# Mutating a minibinder against a DUF3010 domain-containing protein

The binder covers a surface where a glycine-rich loop, carrying a lysine and a methionine, lies near a helix and is bordered by basic side chains. This surface belongs to the target, a DUF3010 domain-containing protein from Gammaproteobacteria.

Target sequence: MDKICGVELKGSEAIIVLLKKNGAVYEYVDIEPRKIKLGDDESSDHVKSFFETFQNFARQHNIDVIVIKKRAHKGKMAGGAISFKMESLIQLNGIAEVSFVTGQGIAAAEKRDPFKLPANINKYQEESFKSASLYIRKLNA

Starting minibinder, 88 residues: SDYPEEQRAEIKRRIREFFYYLFGNDDDIDEEILELLDEDVEWTNDDFRFFRRLNLNEIEEYEERIDEDDEELREELRRQREFLERIQ

Computed backbone of the complex, before any changes:
């Protein structure tokens, strides 16, 4: 039984989707929080709160893997400084393994076999869902 | 092919140029994608559809992040979207 958490880092928030894998089949688990916000990234308290909130979320739900949609380091599509701060704080969680996928990898996978989005998923969660879904496809390959 | 040969080369060139505009250099591009971006590689119709969709998705994502005051950049993205939407 595997718990896979997909994450997209956008602006100052981590957008979260939880998938429960059972063999080759998986399902969307509709839970809160769906977003974890890094408030003031120059506030030690806010940075600590983001870290602890994510760590507690991973612990509470027995998350095995957090899958982050990787941001480019250079170019027009590069991530902002806040997104890389959030990325690092998630990597430090100590509960779940952290893995990465790329938007290009998601697009290639979708070309081969379109992702079936759950009816009850929010539009802003779609990339996080696809990130976790791609990870699961790679496990089953 | 859905595209005449002469149009295919020009369409690939424009898609490729804009893709590099978005990603800058090879460091952040998946190796599989880099292989298809080679100027000497002939794209299948599936490759055209893939890169068309990829570039449209990246434009949408980038528009959410850019300064609303940067009208030159927004106009360039609009022109690229129009080009991509016209091709099939």
């Amino acid at each position: 039984m595997d718990k896979i958490c997909g994450v997209e880092l956008k602006g100052s928030e981590a957008i979260i989707v939880l998938l429960k894998k059972n063999g080759a089949v998986y399902e969307y688990v509709d839970i809160e929080p769906r977003k974890i916000k890094l408030g003031d990234d120059e506030s030690s308290d806010h940075v600590k709160s983001f870290f602890e909130t994510f760590q507690n979320f991973a612990r509470q739900h027995n998350i095995d893997v957090i899958v982050i949609k990787k941001r480019a380091h250079k170019g027009k599509m590069a991530g902002g400084a806040i997104s890389f701060k959030m990325e690092s704080l998630i990597q430090l969680n100590g509960i779940a393994e952290v893995s990465f996928v790329t938007g290009q990898g998601i697009a290639a996978a979708e070309k081969r076999d379109p992702f079936k989005l759950p009816a009850n998923i929010n539009k802003y969660q779609e990339e996080s869902f696809k990130s976790a879904s791609l990870y699961i496809r790679k496990l089953n390959a | 092919s859905d595209y005449p040969e002469e149009q295919r080369a020009e369409i690939k060139r424009r898609i490729r140029e804009f893709f590099y505009y978005l990603f800058g250099n090879d460091d952040d591009i998946d190796e599989e994608i880099l292989e298809l971006l080679d100027e000497d590689v002939e794209w299948t119709n599936d490759d055209f559809r893939f890169f068309r969709r990829l570039n449209l998705n990246e434009i949408e994502e980038y528009e959410e992040r850019i300064d609303e005051d940067d009208e030159e950049l927004r106009e360039e993205l609009r022109r690229q979207r129009e080009f991509l939407e016209r091709i099939q």

All structures and binding outcomes here are computed, not measured. Each mutant is compared with the baseline, the best design so far, which is initially the starting minibinder. Target residues are labelled as such; all others belong to the binder.

## Tyr21 to Lys, Phe50 to Asp

Tyr21 to Lys with Phe50 to Asp is predicted to weaken binding. Tyr21, in helix 1, rests against target Lys76, while Phe50, in helix 3, covers target Ala107, Ala108 and Lys111. The mutant cannot be placed reliably, perhaps because charged groups substitute poorly for aromatic packing.

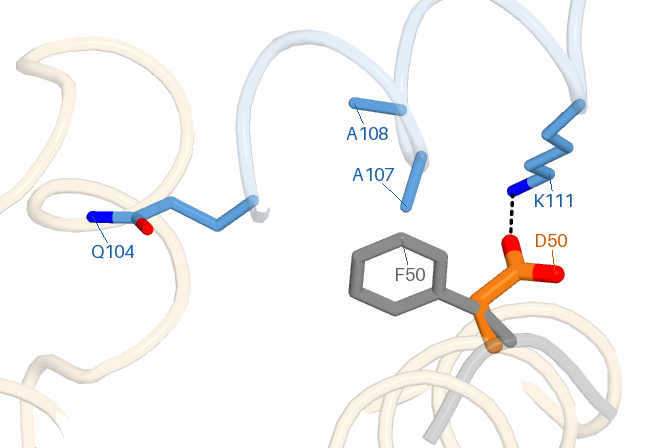
Phe50 to Asp, with the old side chain gray, the new one orange, and target Gln104, Ala107, Ala108 and Lys111 blue. Here and below, any dashes link polar atoms that lie close in one sampled model; the text goes by what most predictions agree on, which may be fewer bonds.

## Ile29 to Val, Asp30 to Glu

The loop mutations Ile29 to Val and Asp30 to Glu come out behind in the prediction. Ile29 grazes target Gln104, and Asp30 hydrogen-bonds to target Thr102. Both changes are conservative, yet no dependable complex emerges to explain the loss.

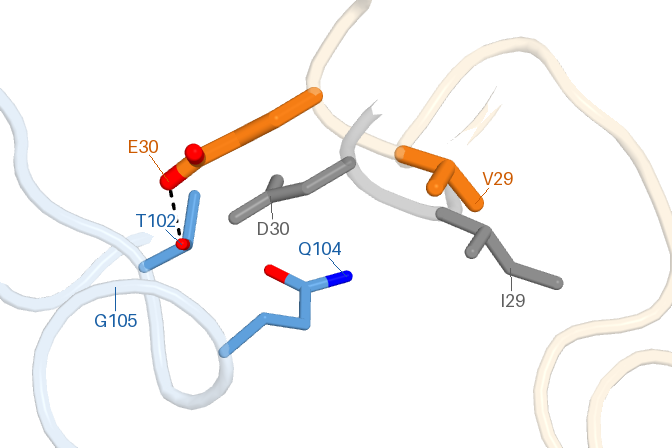
Asp30 to Glu and Ile29 to Val, beside target Thr102, Gln104 and Gly105.

## Ile33 to His, Asp47 to Pro

Predicted binding is reduced by Ile33 to His with Asp47 to Pro. In the baseline, Ile33 of helix 2 leans on target Gln104, and Asp47 forms a salt bridge with target Lys111. The mutant's placement is uncertain, but proline removes that charge and may disturb helix 3.

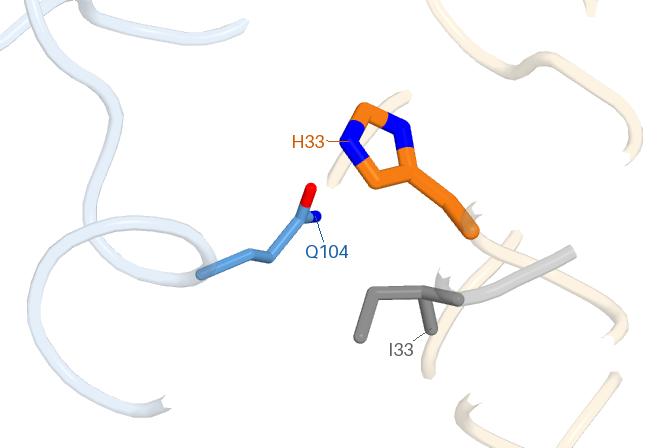
Ile33 to His near target Gln104, overlaid on the baseline pose.

## Ile33 to Gln, Glu64 to Trp

Combining Ile33 to Gln with Glu64 to Trp is expected to reduce affinity. The side chain against target Gln104 turns polar, and helix 3 loses the acid that pairs with target Lys10. Either could matter, and the modelled complex is too uncertain to separate them.

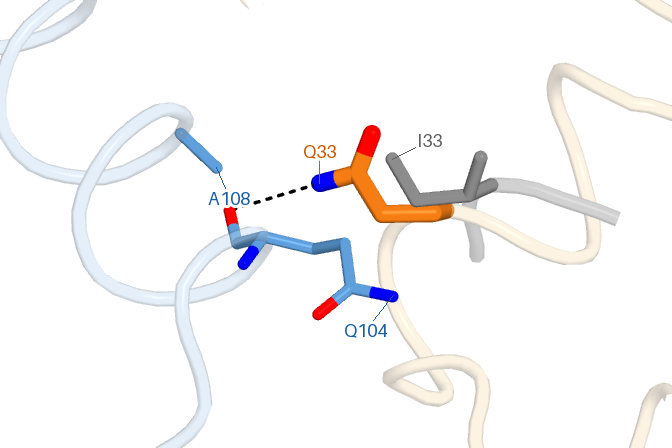
Ile33 to Gln, with target Gln104 and Ala108.

## Ile33 to Ser, Phe50 to Tyr

Ile33 to Ser plus Phe50 to Tyr is predicted to be damaging. Serine offers target Gln104 less packing surface, and tyrosine adds a hydroxyl to the ring over target Ala107 and Ala108. Without a trustworthy pose, these remain only possible causes.

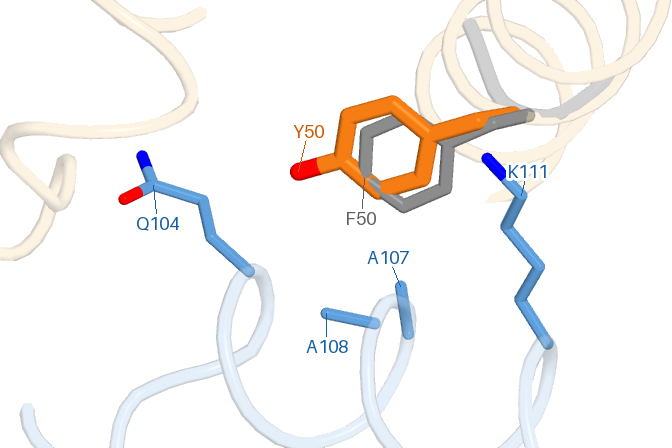
Phe50 to Tyr, overlaid on the baseline pose, with target Gln104, Ala107, Ala108 and Lys111.

## Glu58 to Ala, Tyr62 to Thr

Glu58 to Ala with Tyr62 to Thr, both in helix 3, is predicted to strengthen binding. Alanine keeps the glutamate's contact with target Met77, while threonine only brushes target Lys76 and Met77, where the tyrosine packs.

Elsewhere, Tyr21 gains a backbone-to-backbone hydrogen bond with target Lys76, and Leu73 of helix 4 meets the same lysine. Asp28 loses its backbone bond to target Gln104, and Arg65 leaves target Met77. Smaller side chains may let the target loop settle better, though neither mutation is tested alone. Both enter the baseline.

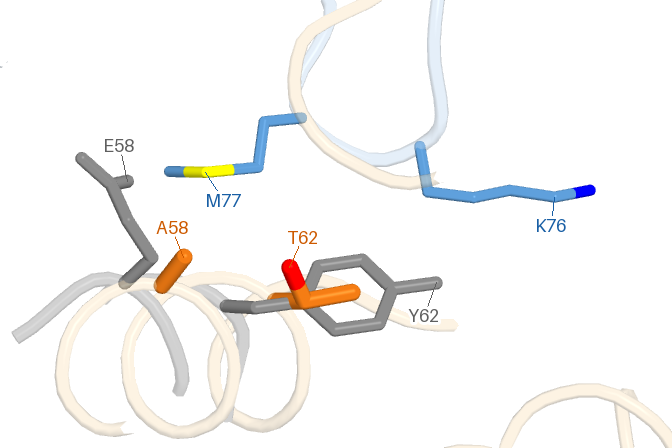
Tyr62 to Thr and Glu58 to Ala, with target Lys76 and Met77.

## Ile29 to His, Leu54 to Phe

Ile29 to His with Leu54 to Phe comes out far ahead in the prediction. Both old side chains scarcely reach the target. Now His29 hydrogen-bonds to target Gln104, and Phe54, in helix 3, lies against target Gln104 and Ala107.

The Asp30 backbone also bonds to that glutamine, and Leu22 gains packing against target Lys76. Backbone bonding to the target loop rearranges, and Asp28 loses a salt bridge to target Lys70. Surrounding target Gln104 with polar partners and an aromatic face plausibly outweighs the losses. The pair is carried forward.

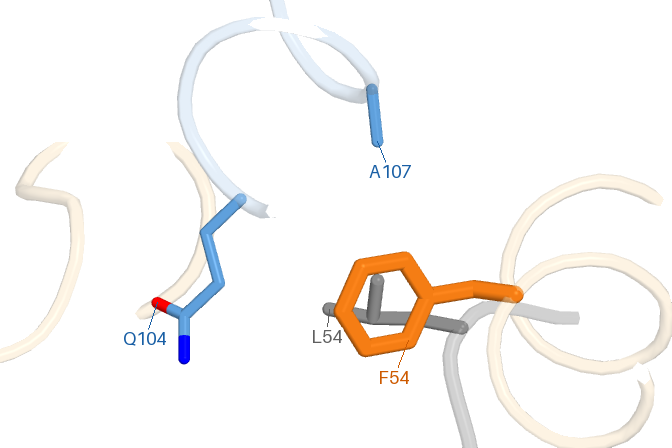
Leu54 to Phe, with target Gln104 and Ala107.

## Glu32 to Asp

Glu32 to Asp leaves predicted binding essentially unchanged. The shorter acid in helix 2 keeps the salt bridge to target Arg112, suggesting that charge matters more than reach here. Asp26 also pairs with target Lys74, without evident benefit. The baseline retains Glu32.

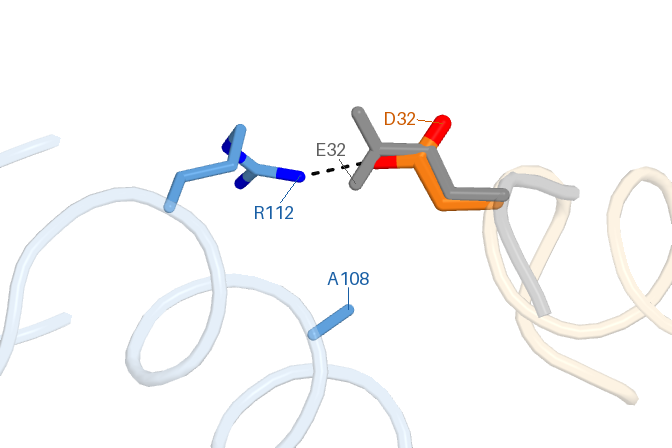
Glu32 to Asp, with target Ala108 and Arg112.

## Glu61 to Tyr

Glu61 to Tyr is expected to reduce affinity sharply. Tyrosine preserves this helix 3 position's contact with target Met77 but cannot form its salt bridge with target Lys69. The binder shifts, and the bond from the Asp30 backbone to target Gln104 is among the contacts lost. The acid probably helps hold the binder in register.

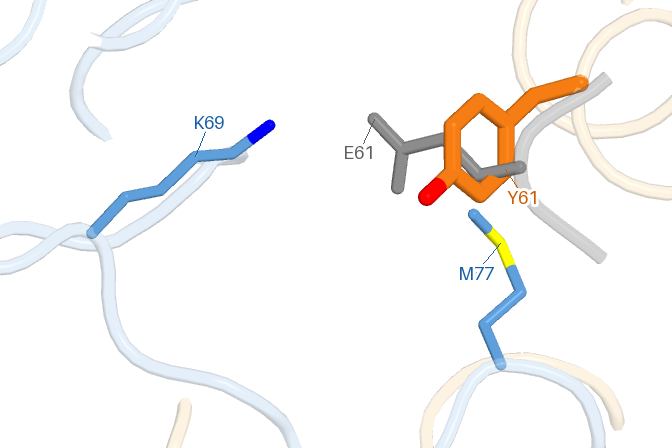
Glu61 to Tyr, with target Lys69 and Met77.

## Leu36 to Ile, Glu64 to Gln

Predicted binding is greatly reduced by Leu36 to Ile with Glu64 to Gln. Leu36, in helix 2, sits against target Lys111, and Glu64 pairs with target Lys10. No reliable pose is found; altered branching, lost charge or both could be responsible.

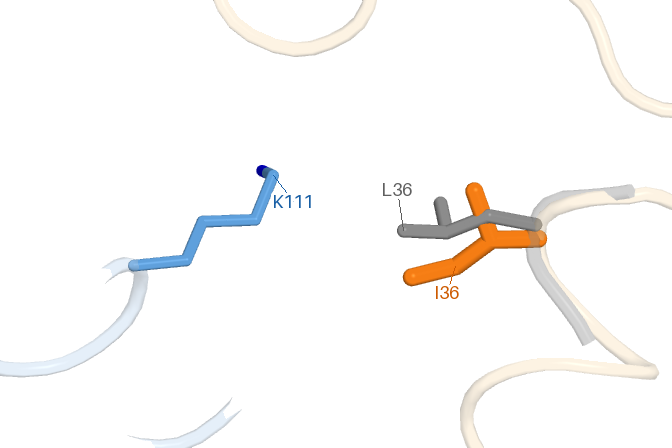
Leu36 to Ile near target Lys111, overlaid on the baseline pose.

## Leu36 to Glu, Arg65 to Trp

Leu36 to Glu with Arg65 to Trp comes out far behind in the prediction. Glu36 hardly reaches target Lys111. In helix 3, tryptophan removes a positive charge near target Arg71 and spreads over target Lys10, Gly11, Arg71, Gly79, Gly80 and Ser83.

Glu64, however, trades its salt bridge with target Lys10 for packing and a hydrogen bond to the target Gly11 backbone. The added contact apparently fails to repay these losses.

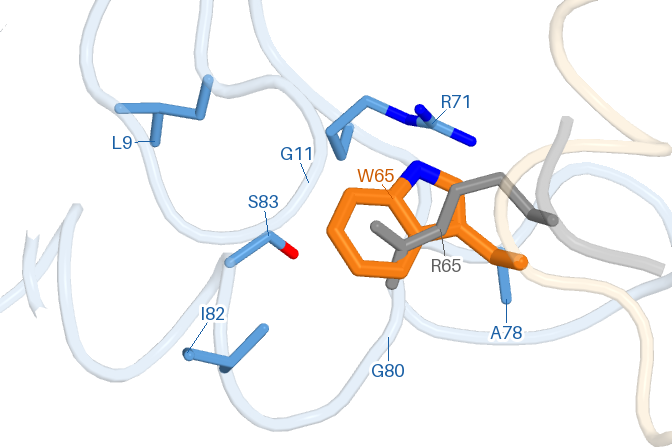
Arg65 to Trp, with target residues including Gly11, Arg71, Gly80 and Ser83.

## Tyr21 to Glu

Tyr21 to Glu is predicted to be severely damaging. The tyrosine packs against target Lys76 and bonds to it through its backbone. An acid might seem a natural partner for lysine, but the mutant has no convincing placement, suggesting that the ring's packing matters more.

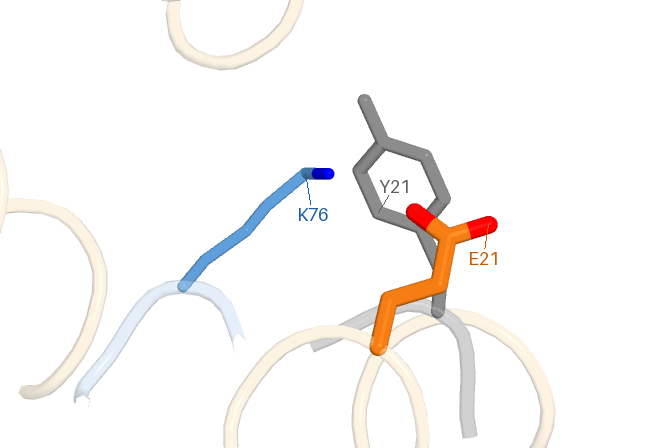
Tyr21 to Glu, beside target Lys76.

## Tyr21 to Trp, Phe54 to Leu

Together, Tyr21 to Trp and Phe54 to Leu are predicted to weaken binding greatly. One enlarges the ring against target Lys76, and the other removes the ring over target Gln104 and Ala107. The complex is poorly defined, so tryptophan's own effect is unknown.

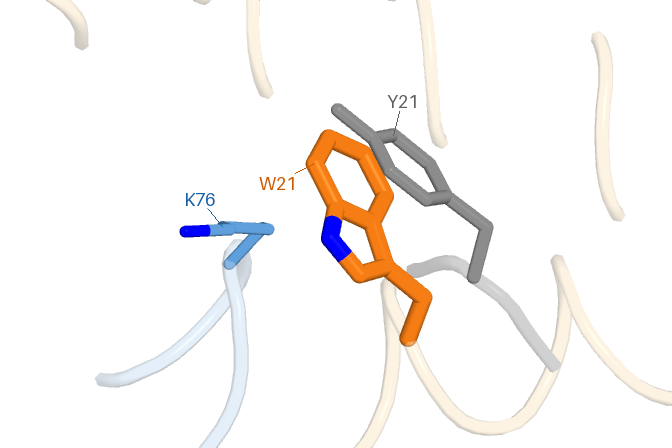
Tyr21 to Trp, beside target Lys76.

## Phe50 to Tyr, Arg65 to Leu

Phe50 to Tyr with Arg65 to Leu is expected to reduce affinity substantially. Leucine removes the like charge near target Arg71, while tyrosine adds polarity to the ring on target Ala107 and Lys111. The pose is too doubtful to explain the drop.

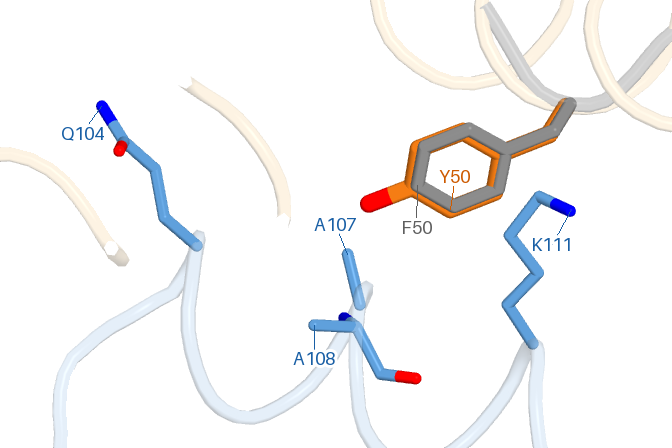
Phe50 to Tyr, laid onto the baseline pose, with target Gln104, Ala107, Ala108 and Lys111.

## Arg65 to Asn

Predicted binding is improved by Arg65 to Asn. The arginine sits close to the like charge of target Arg71, whereas neutral asparagine hydrogen-bonds to the backbone of target Ala78. Glu64 gains a salt bridge with target Arg71, Thr62 packs against target Lys76, and Glu32 against target Arg112. Relieving repulsion while adding a polar contact probably explains the gain. Asn65 joins the baseline.

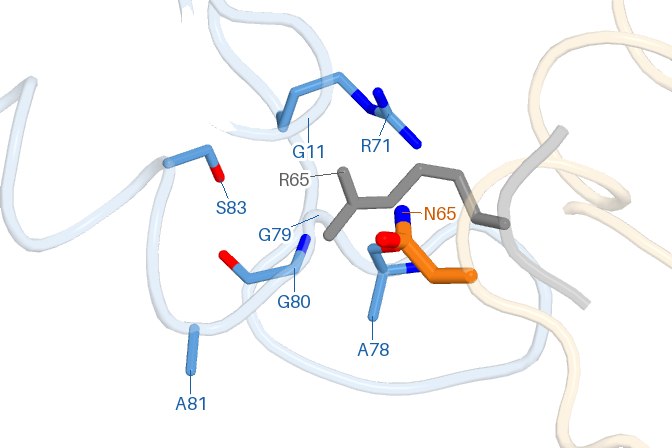
Arg65 to Asn, with target residues including Arg71, Ala78, Gly79 and Gly80.

## Leu36 to Met, Phe50 to Tyr

Leu36 to Met with Phe50 to Tyr falls far behind in the prediction. Both positions leave target Lys111 as the binder shifts: Met36 lands on target Lys76 and Met77, and Tyr50 on target Lys74 and Gly75. The original pair may help seat the binder on the target helix.

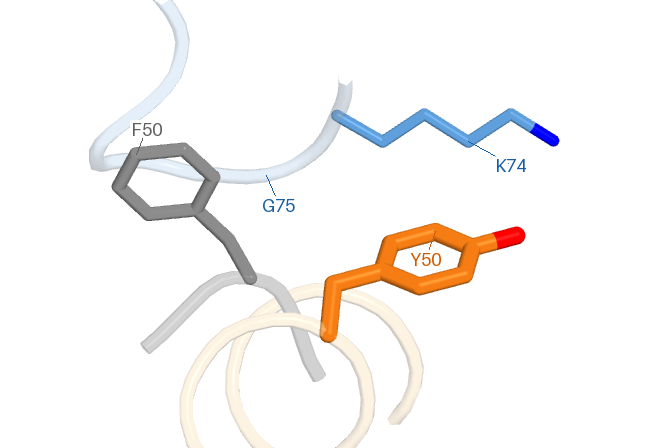
Phe50 to Tyr near target Lys74 and Gly75, with the old binder laid onto the new pose.

## Leu22 to Phe, Phe50 to Gln

Leu22 to Phe with Phe50 to Gln is predicted to be highly damaging. The binder docks differently. Leu22, in helix 1, rests on target Lys76 and Met77, but Phe22 only skims target Ala107 and Lys111. Position 50 moves from those helix residues to target Lys74 and Gly75. Added bulk or lost aromatic packing could drive the rearrangement.

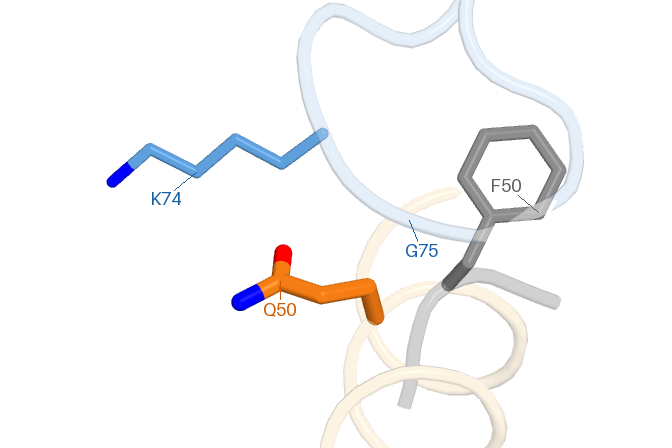
Phe50 to Gln near target Lys74 and Gly75, with the old binder laid onto the new pose.

## The final design

The best design carries Ile29 to His, Leu54 to Phe, Glu58 to Ala, Tyr62 to Thr and Arg65 to Asn. It comes out far ahead of the start in the prediction, with a confidently modelled interface.

Final sequence: SDYPEEQRAEIKRRIREFFYYLFGNDDDHDEEILELLDEDVEWTNDDFRFFRRFNLNAIEETEENIDEDDEELREELRRQREFLERIQ

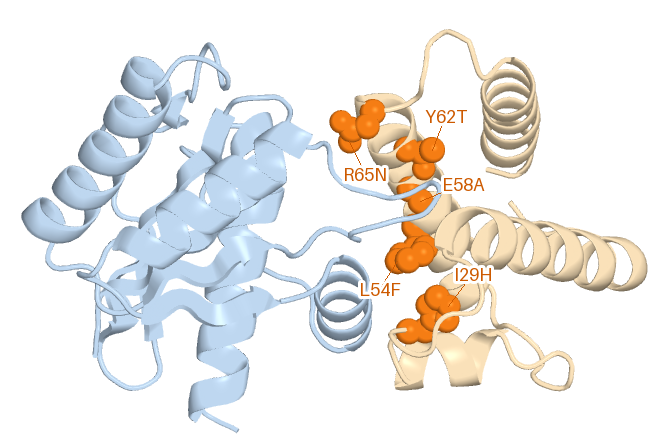
The final complex, with the target pale blue, the binder pale orange, and side chains that differ from the start as orange spheres.

## What this target wants

Around target Lys76 and Met77, the predictions favor packing from Tyr21 and Leu22, with small side chains at positions 58 and 62. On the target helix, they favor a hydrogen-bonding His29 together with an aromatic Phe54 at target Gln104, and nonpolar Ile33, Leu36 and Phe50 across target Ala107, Ala108 and Lys111.

The basic border suits acids in the models: Glu61 for target Lys69 and Arg71, Glu64 for target Lys10 and Arg71, Asp47 for target Lys111, and either acid at position 32 for target Arg112. Position 65 fares best with small, neutral, polar asparagine.

The predictions argue most directly against glutamate at position 21, tyrosine at 61 and arginine at 65. They also discourage replacing Ile33, Leu36, Phe50 or Glu64, although that evidence comes entirely from paired mutations.